Side-chain swaps in a minibinder against a gammaproteobacterial protein

The target is a cytoplasmic protein from Gammaproteobacteria.

Target sequence: MNRFFNELIDTHVKIEDWIGQGKGDLEALLSRFDRNFTMISINGHKLDYLTLEAFFQNNCGTKDGIKIVMDKMEILAEWSQGALVSYVERQILPHNIETLRHSTVLLTLEGDEVLWRHLHETPASE

Starting binder sequence: SRRRYRGMTRQERVRAFQRALRRAFERLSRRVRSGEISRREAARAFRRAIRRYGREYGFSREEAELLFIFASILDPQYYRLEQ

Modelled complex:
Amino acid sequence: MNRFFNELIDTHVKIEDWIGQGKGDLEALLSRFDRNFTMISINGHKLDYLTLEAFFQNNCGTKDGIKIVMDKMEILAEWSQGALVSYVERQILPHNIETLRHSTVLLTLEGDEVLWRHLHETPASE
Amino acid sequence: SRRRYRGMTRQERVRAFQRALRRAFERLSRRVRSGEISRREAARAFRRAIRRYGREYGFSREEAELLFIFASILDPQYYRLEQ
């Protein structure tokens, strides 16, 4: 499997463990993100690294039973030091609650490390 | 103002605050769909609700706004206005 696809899967497994069961190491999770990381959230708000840190701090174990399913990962562009990747994320909660989002992420390489540089999320109509 | 959070942990207060916001958004959305208020009027009313419920559950204005942003990321289905 492509190293960028592996990074997407690995990070979402760790996010699921953190927000769902309160398990994992927050410092290790945050180390996957570039210190200049930014994102546009599904509701149109801009977050930076410090706000992302606050998000995880406020959501340790807050979504018990959540499952995060990754789908349709596609390399949109790739170069020697990074990739632009699109994917679909399905979040499944107890009582048949599901959400779906389209995401585009800019991933960069530092040595053997893959870092999240920028993420843009939109609601999925389907 | 009324203290709805007496005896609650912070996590419990966050959940109650976010539930109150979800209900407020649902009510405002119905009023927009019925034509009672405009989308702009609903947006103003919702911003006031964030501050009001924030005070009721013991959050500063800044923290209440941040907690709404977090809820909208985690539960986007409850906070989306169709065009």
């Amino acid at each position: 499997m492509n190293r960028f696809f592996n990074e997407l899967i690995d990070t979402h497994v760790k996010i699921e463990d953190w927000i769902g069961q309160g398990k994992g190491d927050l410092e290790a999770l945050l180390s996957r993100f570039d210190r200049n990381f930014t994102m546009i959230s599904i509701n149109g708000h801009k977050l930076d690294y410090l706000t992302l840190e606050a998000f995880f701090q406020n959501n340790c174990g807050t979504k018990d039973g959540i499952k995060i399913v990754m789908d349709k990962m596609e390399i949109l562009a790739e170069w020697s030091q990074g990739a632009l990747v699109s994917y679909v994320e399905r979040q499944i909660l107890p009582h048949n609650i599901e959400t779906l989002r389209h995401s585009t992420v800019l991933l960069t390489l530092e040595g053997d490390e893959v870092l999240w540089r920028h993420l843009h999320e939109t609601p999925a109509s389907e | 103002s009324r203290r709805r959070y007496r005896g609650m942990t912070r996590q419990e207060r966050v959940r109650a605050f976010q539930r109150a916001l979800r209900r407020a958004f649902e009510r405002l959305s119905r009023r927009v769909r019925s034509g009672e208020i405009s989308r702009r009027e609903a947006a103003r009313a919702f911003r006031r609700a964030i501050r009001r419920y924030g005070r009721e559950y013991g959050f500063s204005r800044e923290e209440a706004e941040l907690l709404f942003i977090f809820a909208s990321i985690l539960d986007p289905q409850y906070y989306r206005l169709e065009q």

All structures and binding changes described here are computed predictions rather than measurements.

The first trial applies R15Y+F70W to the starting binder, the initial baseline, and predicted binding worsens sharply. In the baseline, Phe70 of helix 3 rests against target Ala54, Phe55 and Asn58, while Arg15 of helix 1 only grazes target Gly61 and Thr62. The variant cannot be placed reliably. Tryptophan may be too bulky for that helical surface, though either swap could be responsible.

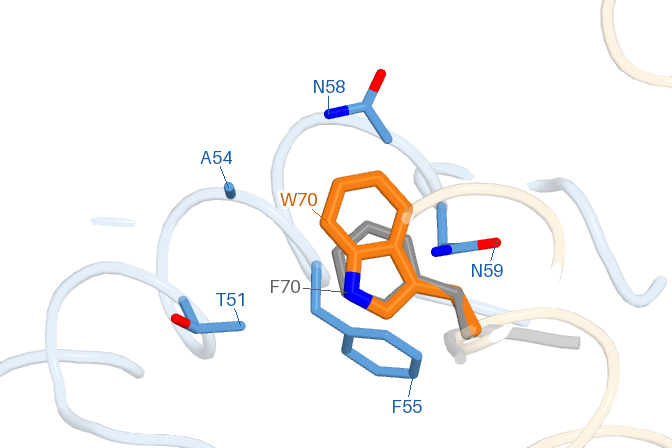
F70W beside target Ala54, Phe55 and Asn58, with the old side chain in gray, the new one in orange and target residues in blue. These views use one predicted model apiece and draw its polar contacts as dashes; the text goes by what most predictions agree on, which may be fewer bonds.

L74W+Q77T is predicted to make a much looser binder. Binder Leu74, at the end of helix 3, lies against target Phe55, Asn59 and Lys63, and Gln77 in the following loop meets target Thr99. Again no dependable complex emerges. An indole may not fit the space leucine occupies, and threonine may lack glutamine's reach.

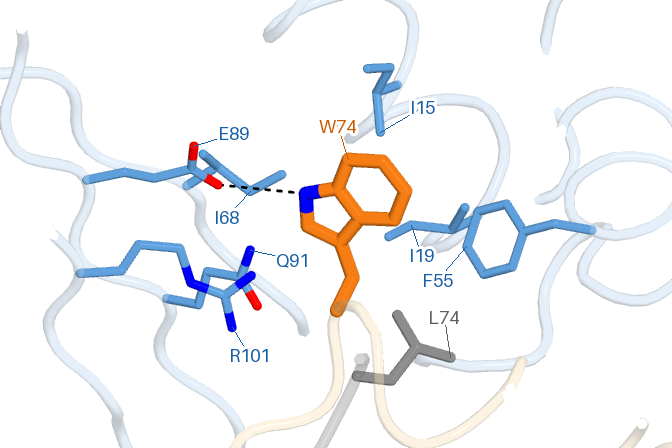
L74W with target Ile19, Phe55, Gln91 and Arg101.

Computed affinity after R10Q+Q11Y turns out lower. In binder helix 1, Arg10 hydrogen-bonds to target Asn58, which the shorter Gln10 hardly reaches. Binder Tyr11 settles against target Thr62, where Gln11 made only glancing contact, but this apparently fails to repay the lost bond.

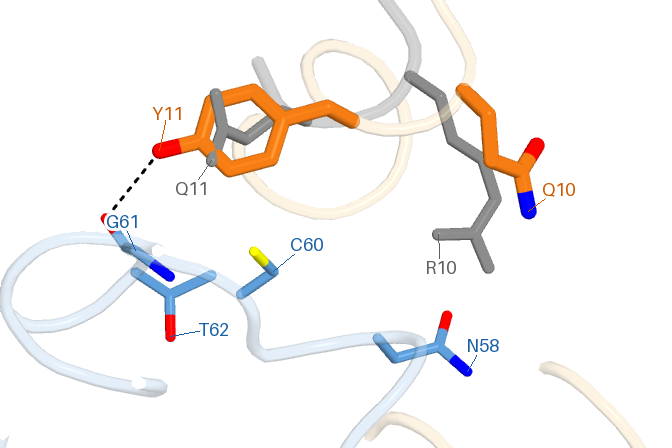
R10Q+Q11Y with target Asn58, Cys60, Gly61 and Thr62.

The sequence containing F68W+F70Y is expected to bind more loosely. Binder Phe68 has no stable target partner, and the variant's placement is uncertain. Since both enlargements of binder Phe70 accompany losses, its site on the target helix may suit an unsubstituted phenyl ring, although neither is tested alone.

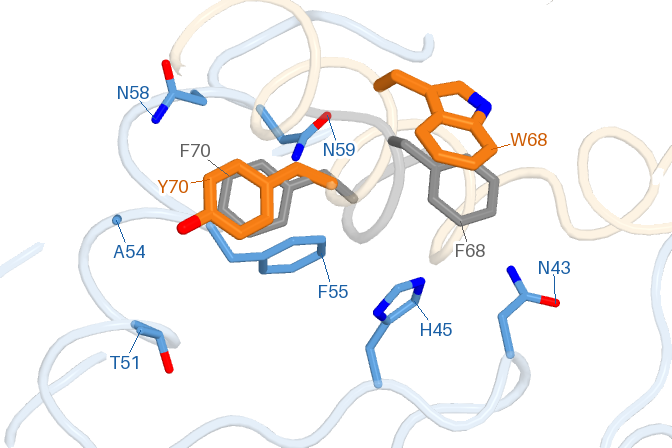
F68W+F70Y with target His45, Thr51, Ala54, Phe55 and Asn58.

Engineered into the baseline, V14I+Q18Y tightens predicted binding. Neither of these helix 1 positions previously held a steady contact. Now binder Ile14, one carbon larger than valine, reaches target Asn58, while binder Tyr18 hydrogen-bonds to target Asn59 and leans on Thr62. Both larger side chains seem to bridge a gap to the target, and the pair is carried forward.

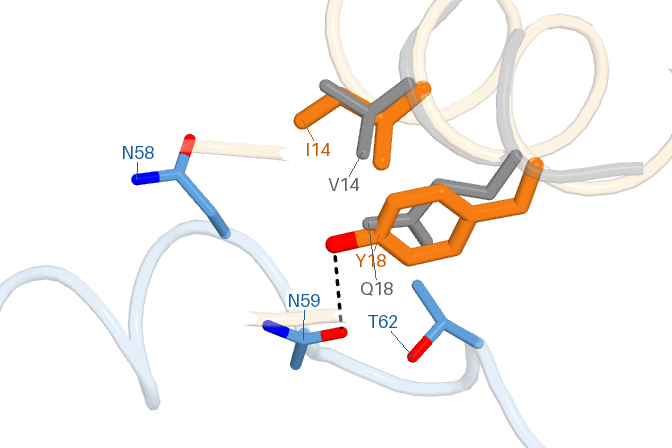
V14I+Q18Y with target Asn58, Asn59 and Thr62, the old binder overlaid on the new pose.

With R10M+Y79R, modelled binding worsens greatly. The swaps remove the binder Arg10 group that bonds to target Asn58 and the ring of binder Tyr79, a loop residue lying against target Asn43. No reliable arrangement is found. Methionine cannot donate arginine's hydrogen bond, which offers one plausible cause.

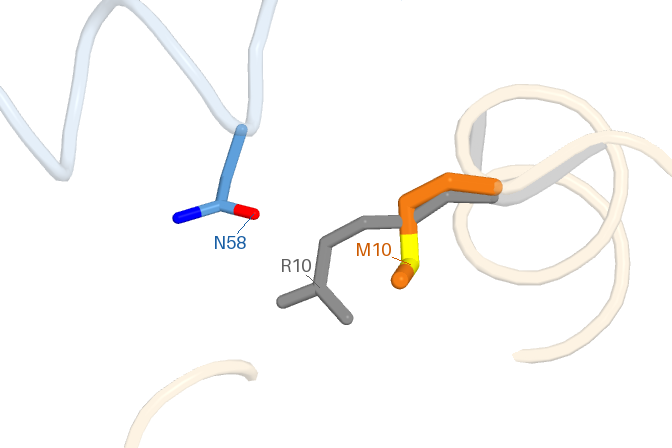
R10M with target Asn58, the variant overlaid on the earlier design's pose.

Q11N+I69Y is predicted to make a looser binder. Binder residue 11 brushes target Cys60 either way. In helix 3, Tyr69 keeps Ile69's contact with target His45 but loses its backbone hydrogen bond to target Asn43. Despite some new contacts elsewhere, the bonds from binder Tyr18 to target Asn59 and binder Ser72 to target Asn43 also disappear, suggesting that the ring shifts how the binder sits.

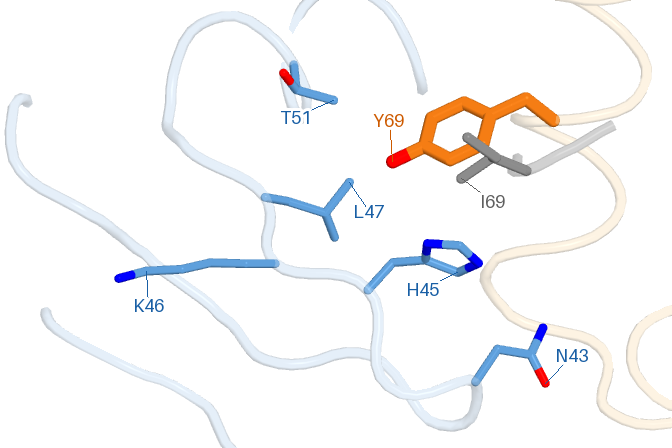
I69Y with target Asn43, His45, Leu47 and Thr51.

Computed affinity after I69M+I73M turns out higher, and this becomes the baseline. Both helix 3 positions keep their partners. Binder Met69 touches target His45, with a backbone hydrogen bond to Asn43, and binder Met73 nestles among target Ser41, Leu47 and Phe55, with a backbone hydrogen bond to Arg101. The contacts do not explain the gain, though flexible, unbranched methionine may follow these surfaces more closely than isoleucine.

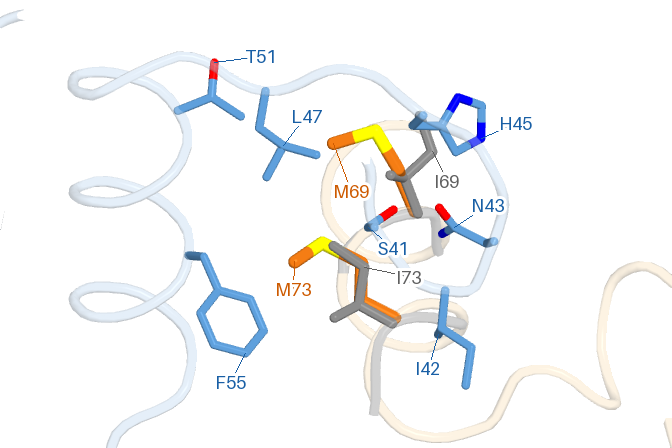
I69M+I73M with target Ser41, Asn43, His45, Leu47 and Phe55.

The sequence containing E62A+D75A is expected to bind about as tightly as the baseline, which stays. Neither binder Glu62 in helix 3 nor Asp75 in the loop has a steady partner in this baseline, and Ala75 only skims target Lys63 and Leu93. Some packing at target Asn43 is lost while the binder's tail gains contacts with target Leu93 and Ile97, perhaps an even trade.

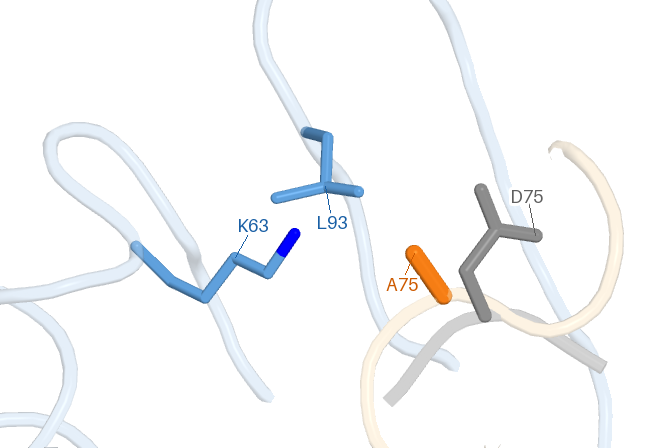
D75A with target Lys63 and Leu93.

Introduced into the baseline, M73L+P76A greatly loosens predicted binding and leaves no trustworthy pose. Leucine branches where binder Met73 does not, and may fit poorly among target Ser41, Leu47 and Phe55. Alternatively, losing binder Pro76 may matter, since its ring both stiffens the loop and lies against target Ile42 and Thr99.

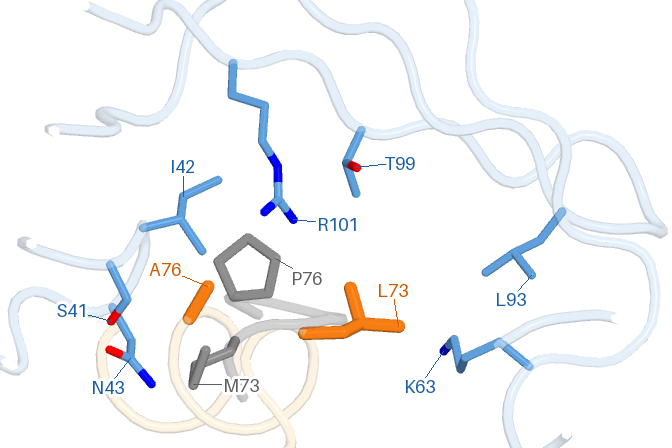
M73L+P76A with target Ser41, Ile42, Thr99 and Arg101, the variant overlaid on the earlier design's pose.

For I14Y+L74I, modelled binding worsens markedly. Binder Tyr14 meets target Thr62 instead of Asn58, and the nearby binder residues Arg15 and Tyr18 lose their holds on target Thr62 and Asn59, respectively. Binder Ile74 still touches target Phe55 and Lys63, as leucine did. The large ring may displace its neighbors, but isoleucine's different shape could also contribute.

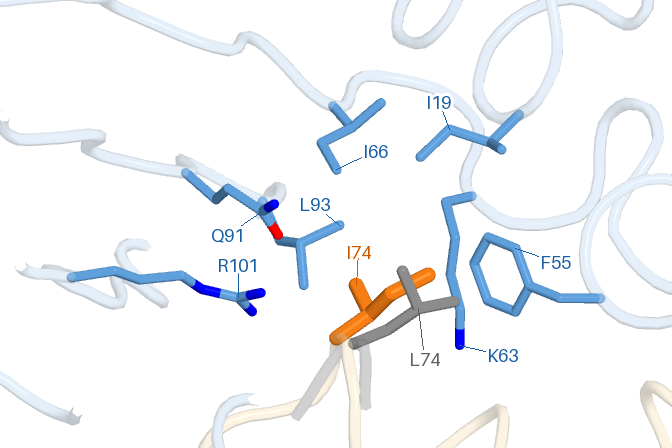
L74I with target Ile19, Phe55, Lys63 and Leu93.

R10L+M73F is predicted to make a far looser binder. Binder Leu10 gives up the hydrogen bond to target Asn58 and finds no replacement. Binder Phe73 spreads onto target Asn43 and His45 as well as methionine's packing partners, yet loses the backbone bond to target Arg101. Broader contact does not guarantee a better fit, and here the rigid ring may push the backbone out of position.

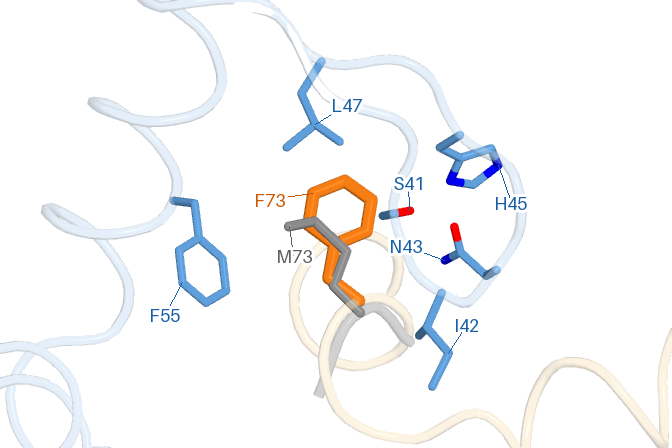
M73F with target Ser41, Asn43, His45, Leu47 and Phe55.

Computed affinity after L74I+Y79W turns out much lower. Binder Ile74 retains its packing and adds a backbone bond to target Arg101, but binder Trp79 loses tyrosine's hydrogen bond to the target Ile42 backbone and its contact with Asn43. Binder Tyr18 also parts from target Asn59. That separation occurs in both Ile74 variants, hinting that branching close to the backbone here disturbs the seating of helix 1.

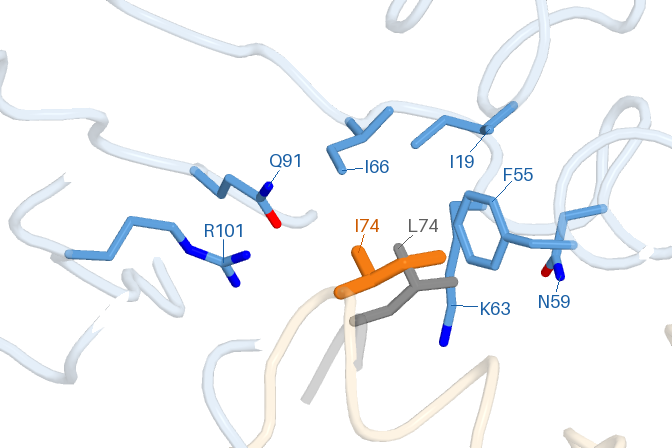
L74I with target Phe55, Asn59, Lys63 and Arg101.

The sequence containing Q11A+L81F binds with essentially unchanged predicted strength and is not retained. In this baseline, binder Gln11 bonds to the backbone of target Gln57 and touches Cys60. Alanine does neither, so those contacts appear dispensable. Binder residue 81, in the tail, has no lasting contact in either form.

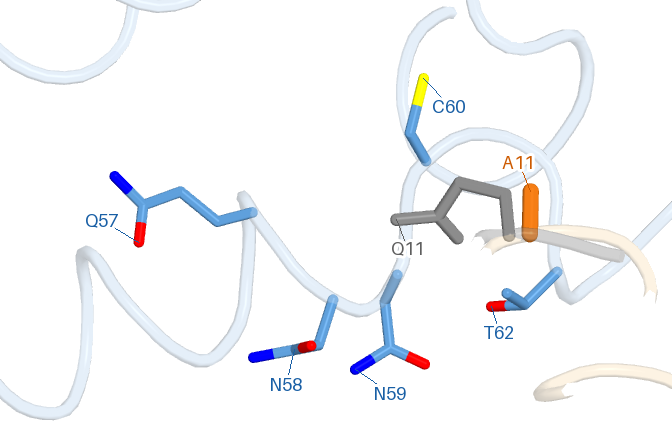
Q11A with target Gln57, Asn58 and Cys60.

Built into the baseline, L67I+M73R severely loosens predicted binding. Binder Leu67 in helix 3 normally rests on target Asn58, but the variant has no well-defined placement. Putting a charge where binder Met73 meets the nonpolar target residues Leu47 and Phe55 is probably costly, although the effect of L67I cannot be separated.

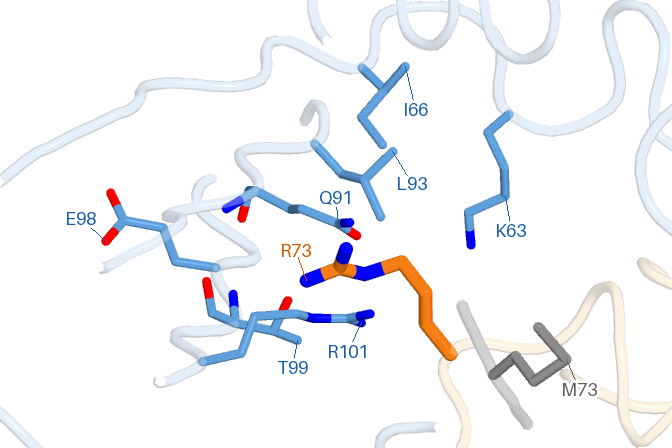
M73R with target Lys63, Gln91, Leu93 and Arg101, the variant overlaid on the earlier design's pose.

With M69R+L74Q, modelled binding falls steeply, and the new contacts cannot be assigned with confidence. Both swaps make the contact face of helix 3 more polar, replacing methionine at target His45 and leucine at target Phe55 and Lys63. Burying polar groups means stripping away their water, a cost this surface may not repay.

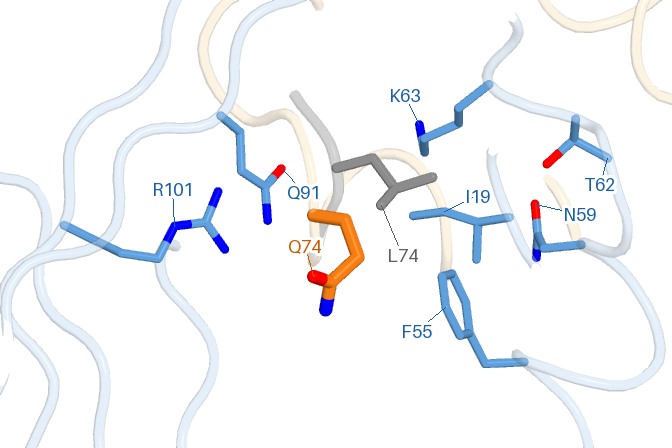
L74Q with target Phe55, Asn59, Lys63 and Arg101.

E26A+E62A is predicted to make a tighter binder, and both swaps are kept. Neither position, in binder helices 1 and 3 respectively, steadily contacts the target before or after. Elsewhere, binder Leu74 gains packing against target Asn59 and binder Asp75 against target Lys63, while target Asn43 trades a backbone bond with binder Met69 for one with Ser72 and loses some packing. The benefit seems indirect, possibly reflecting altered charge or alanine's preference for helices.

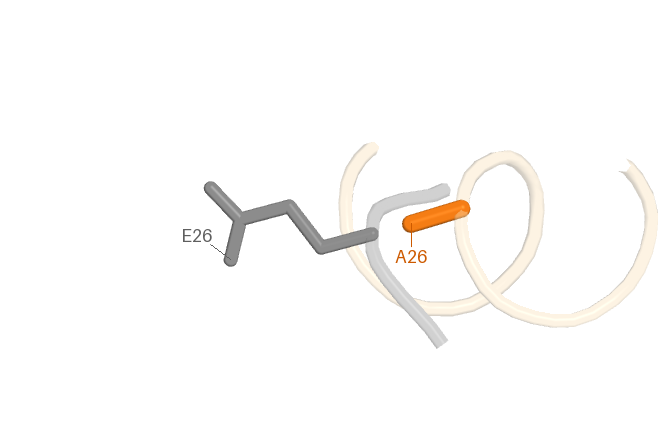
E26A, with no target residue close enough to be drawn.

Computed affinity after F17Y+Y53H turns out lower. These positions in binder helices 1 and 2 have no stable target partners in either design, so the more polar rings may act through the binder's own packing. Binder Tyr18 and Leu74 lose packing against target Asn59, and binder Arg22 comes near target Lys63, bringing two positive charges together.

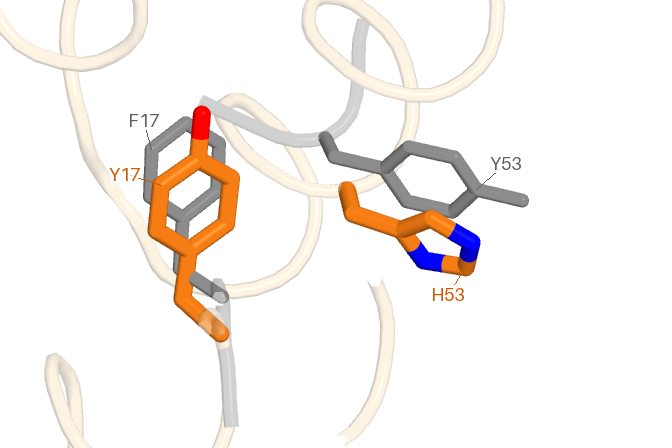
F17Y+Y53H, with no target residue close enough to be drawn.

The sequence containing Q11K+Y18F is expected to bind far more loosely. Binder Lys11 reaches target Gly61, where glutamine only brushed Cys60. Binder Phe18, lacking the hydroxyl, loses the hydrogen bond to target Asn59, scarcely meets that residue and leaves Thr62. Because position 11 earlier tolerated alanine, the missing hydroxyl is the likelier cause, though lysine's charge may contribute.

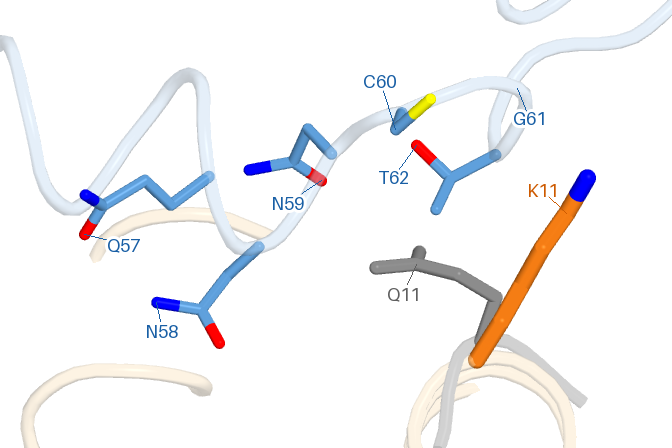
Q11K with target Gln57, Cys60, Gly61 and Thr62.

The best design carries V14I+Q18Y+E26A+E62A+I69M+I73M. It is predicted to bind far better than the starting binder, with a confidently modelled interface.

Final binder sequence: SRRRYRGMTRQERIRAFYRALRRAFARLSRRVRSGEISRREAARAFRRAIRRYGREYGFSRAEAELLFMFASMLDPQYYRLEQ

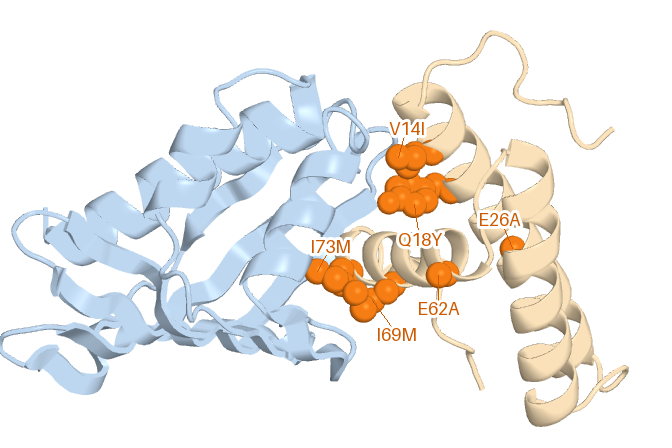
The whole final complex, with the target in pale blue, the binder in pale orange and side chains that differ from the start as orange spheres.

Against this target, the predictions favor a nonpolar face of closely matched shape on binder helix 3, although paired swaps leave each individual preference an inference. Binder Phe70, Met73 and Leu74 gather around target Phe55, while binder Met69 covers target His45 and binder Leu67 meets target Asn58. Flexible methionines are favored at 69 and 73, a plain phenyl ring at 70 and leucine at 74.

Around that face, the predictions favor well-placed polar links: binder Arg10 to target Asn58, binder Tyr18 to target Asn59, binder Ser72 to target Asn43, and the backbone bond between binder Met73 and target Arg101. A medium-sized aliphatic side chain suits binder position 14, and alanines suit 26 and 62, outside the interface. The binder's loop keeps Pro76 against target Ile42 and Asp75 in a salt bridge with target Lys63, though that acid seemed dispensable earlier. The predictions disfavor larger rings at binder positions 14, 69, 70, 73 and 74, charged or polar replacements on the nonpolar face, leucine at 73, isoleucine at 74, replacement of Tyr79, and loss of the hydrogen-bonding groups of Arg10 and Tyr18.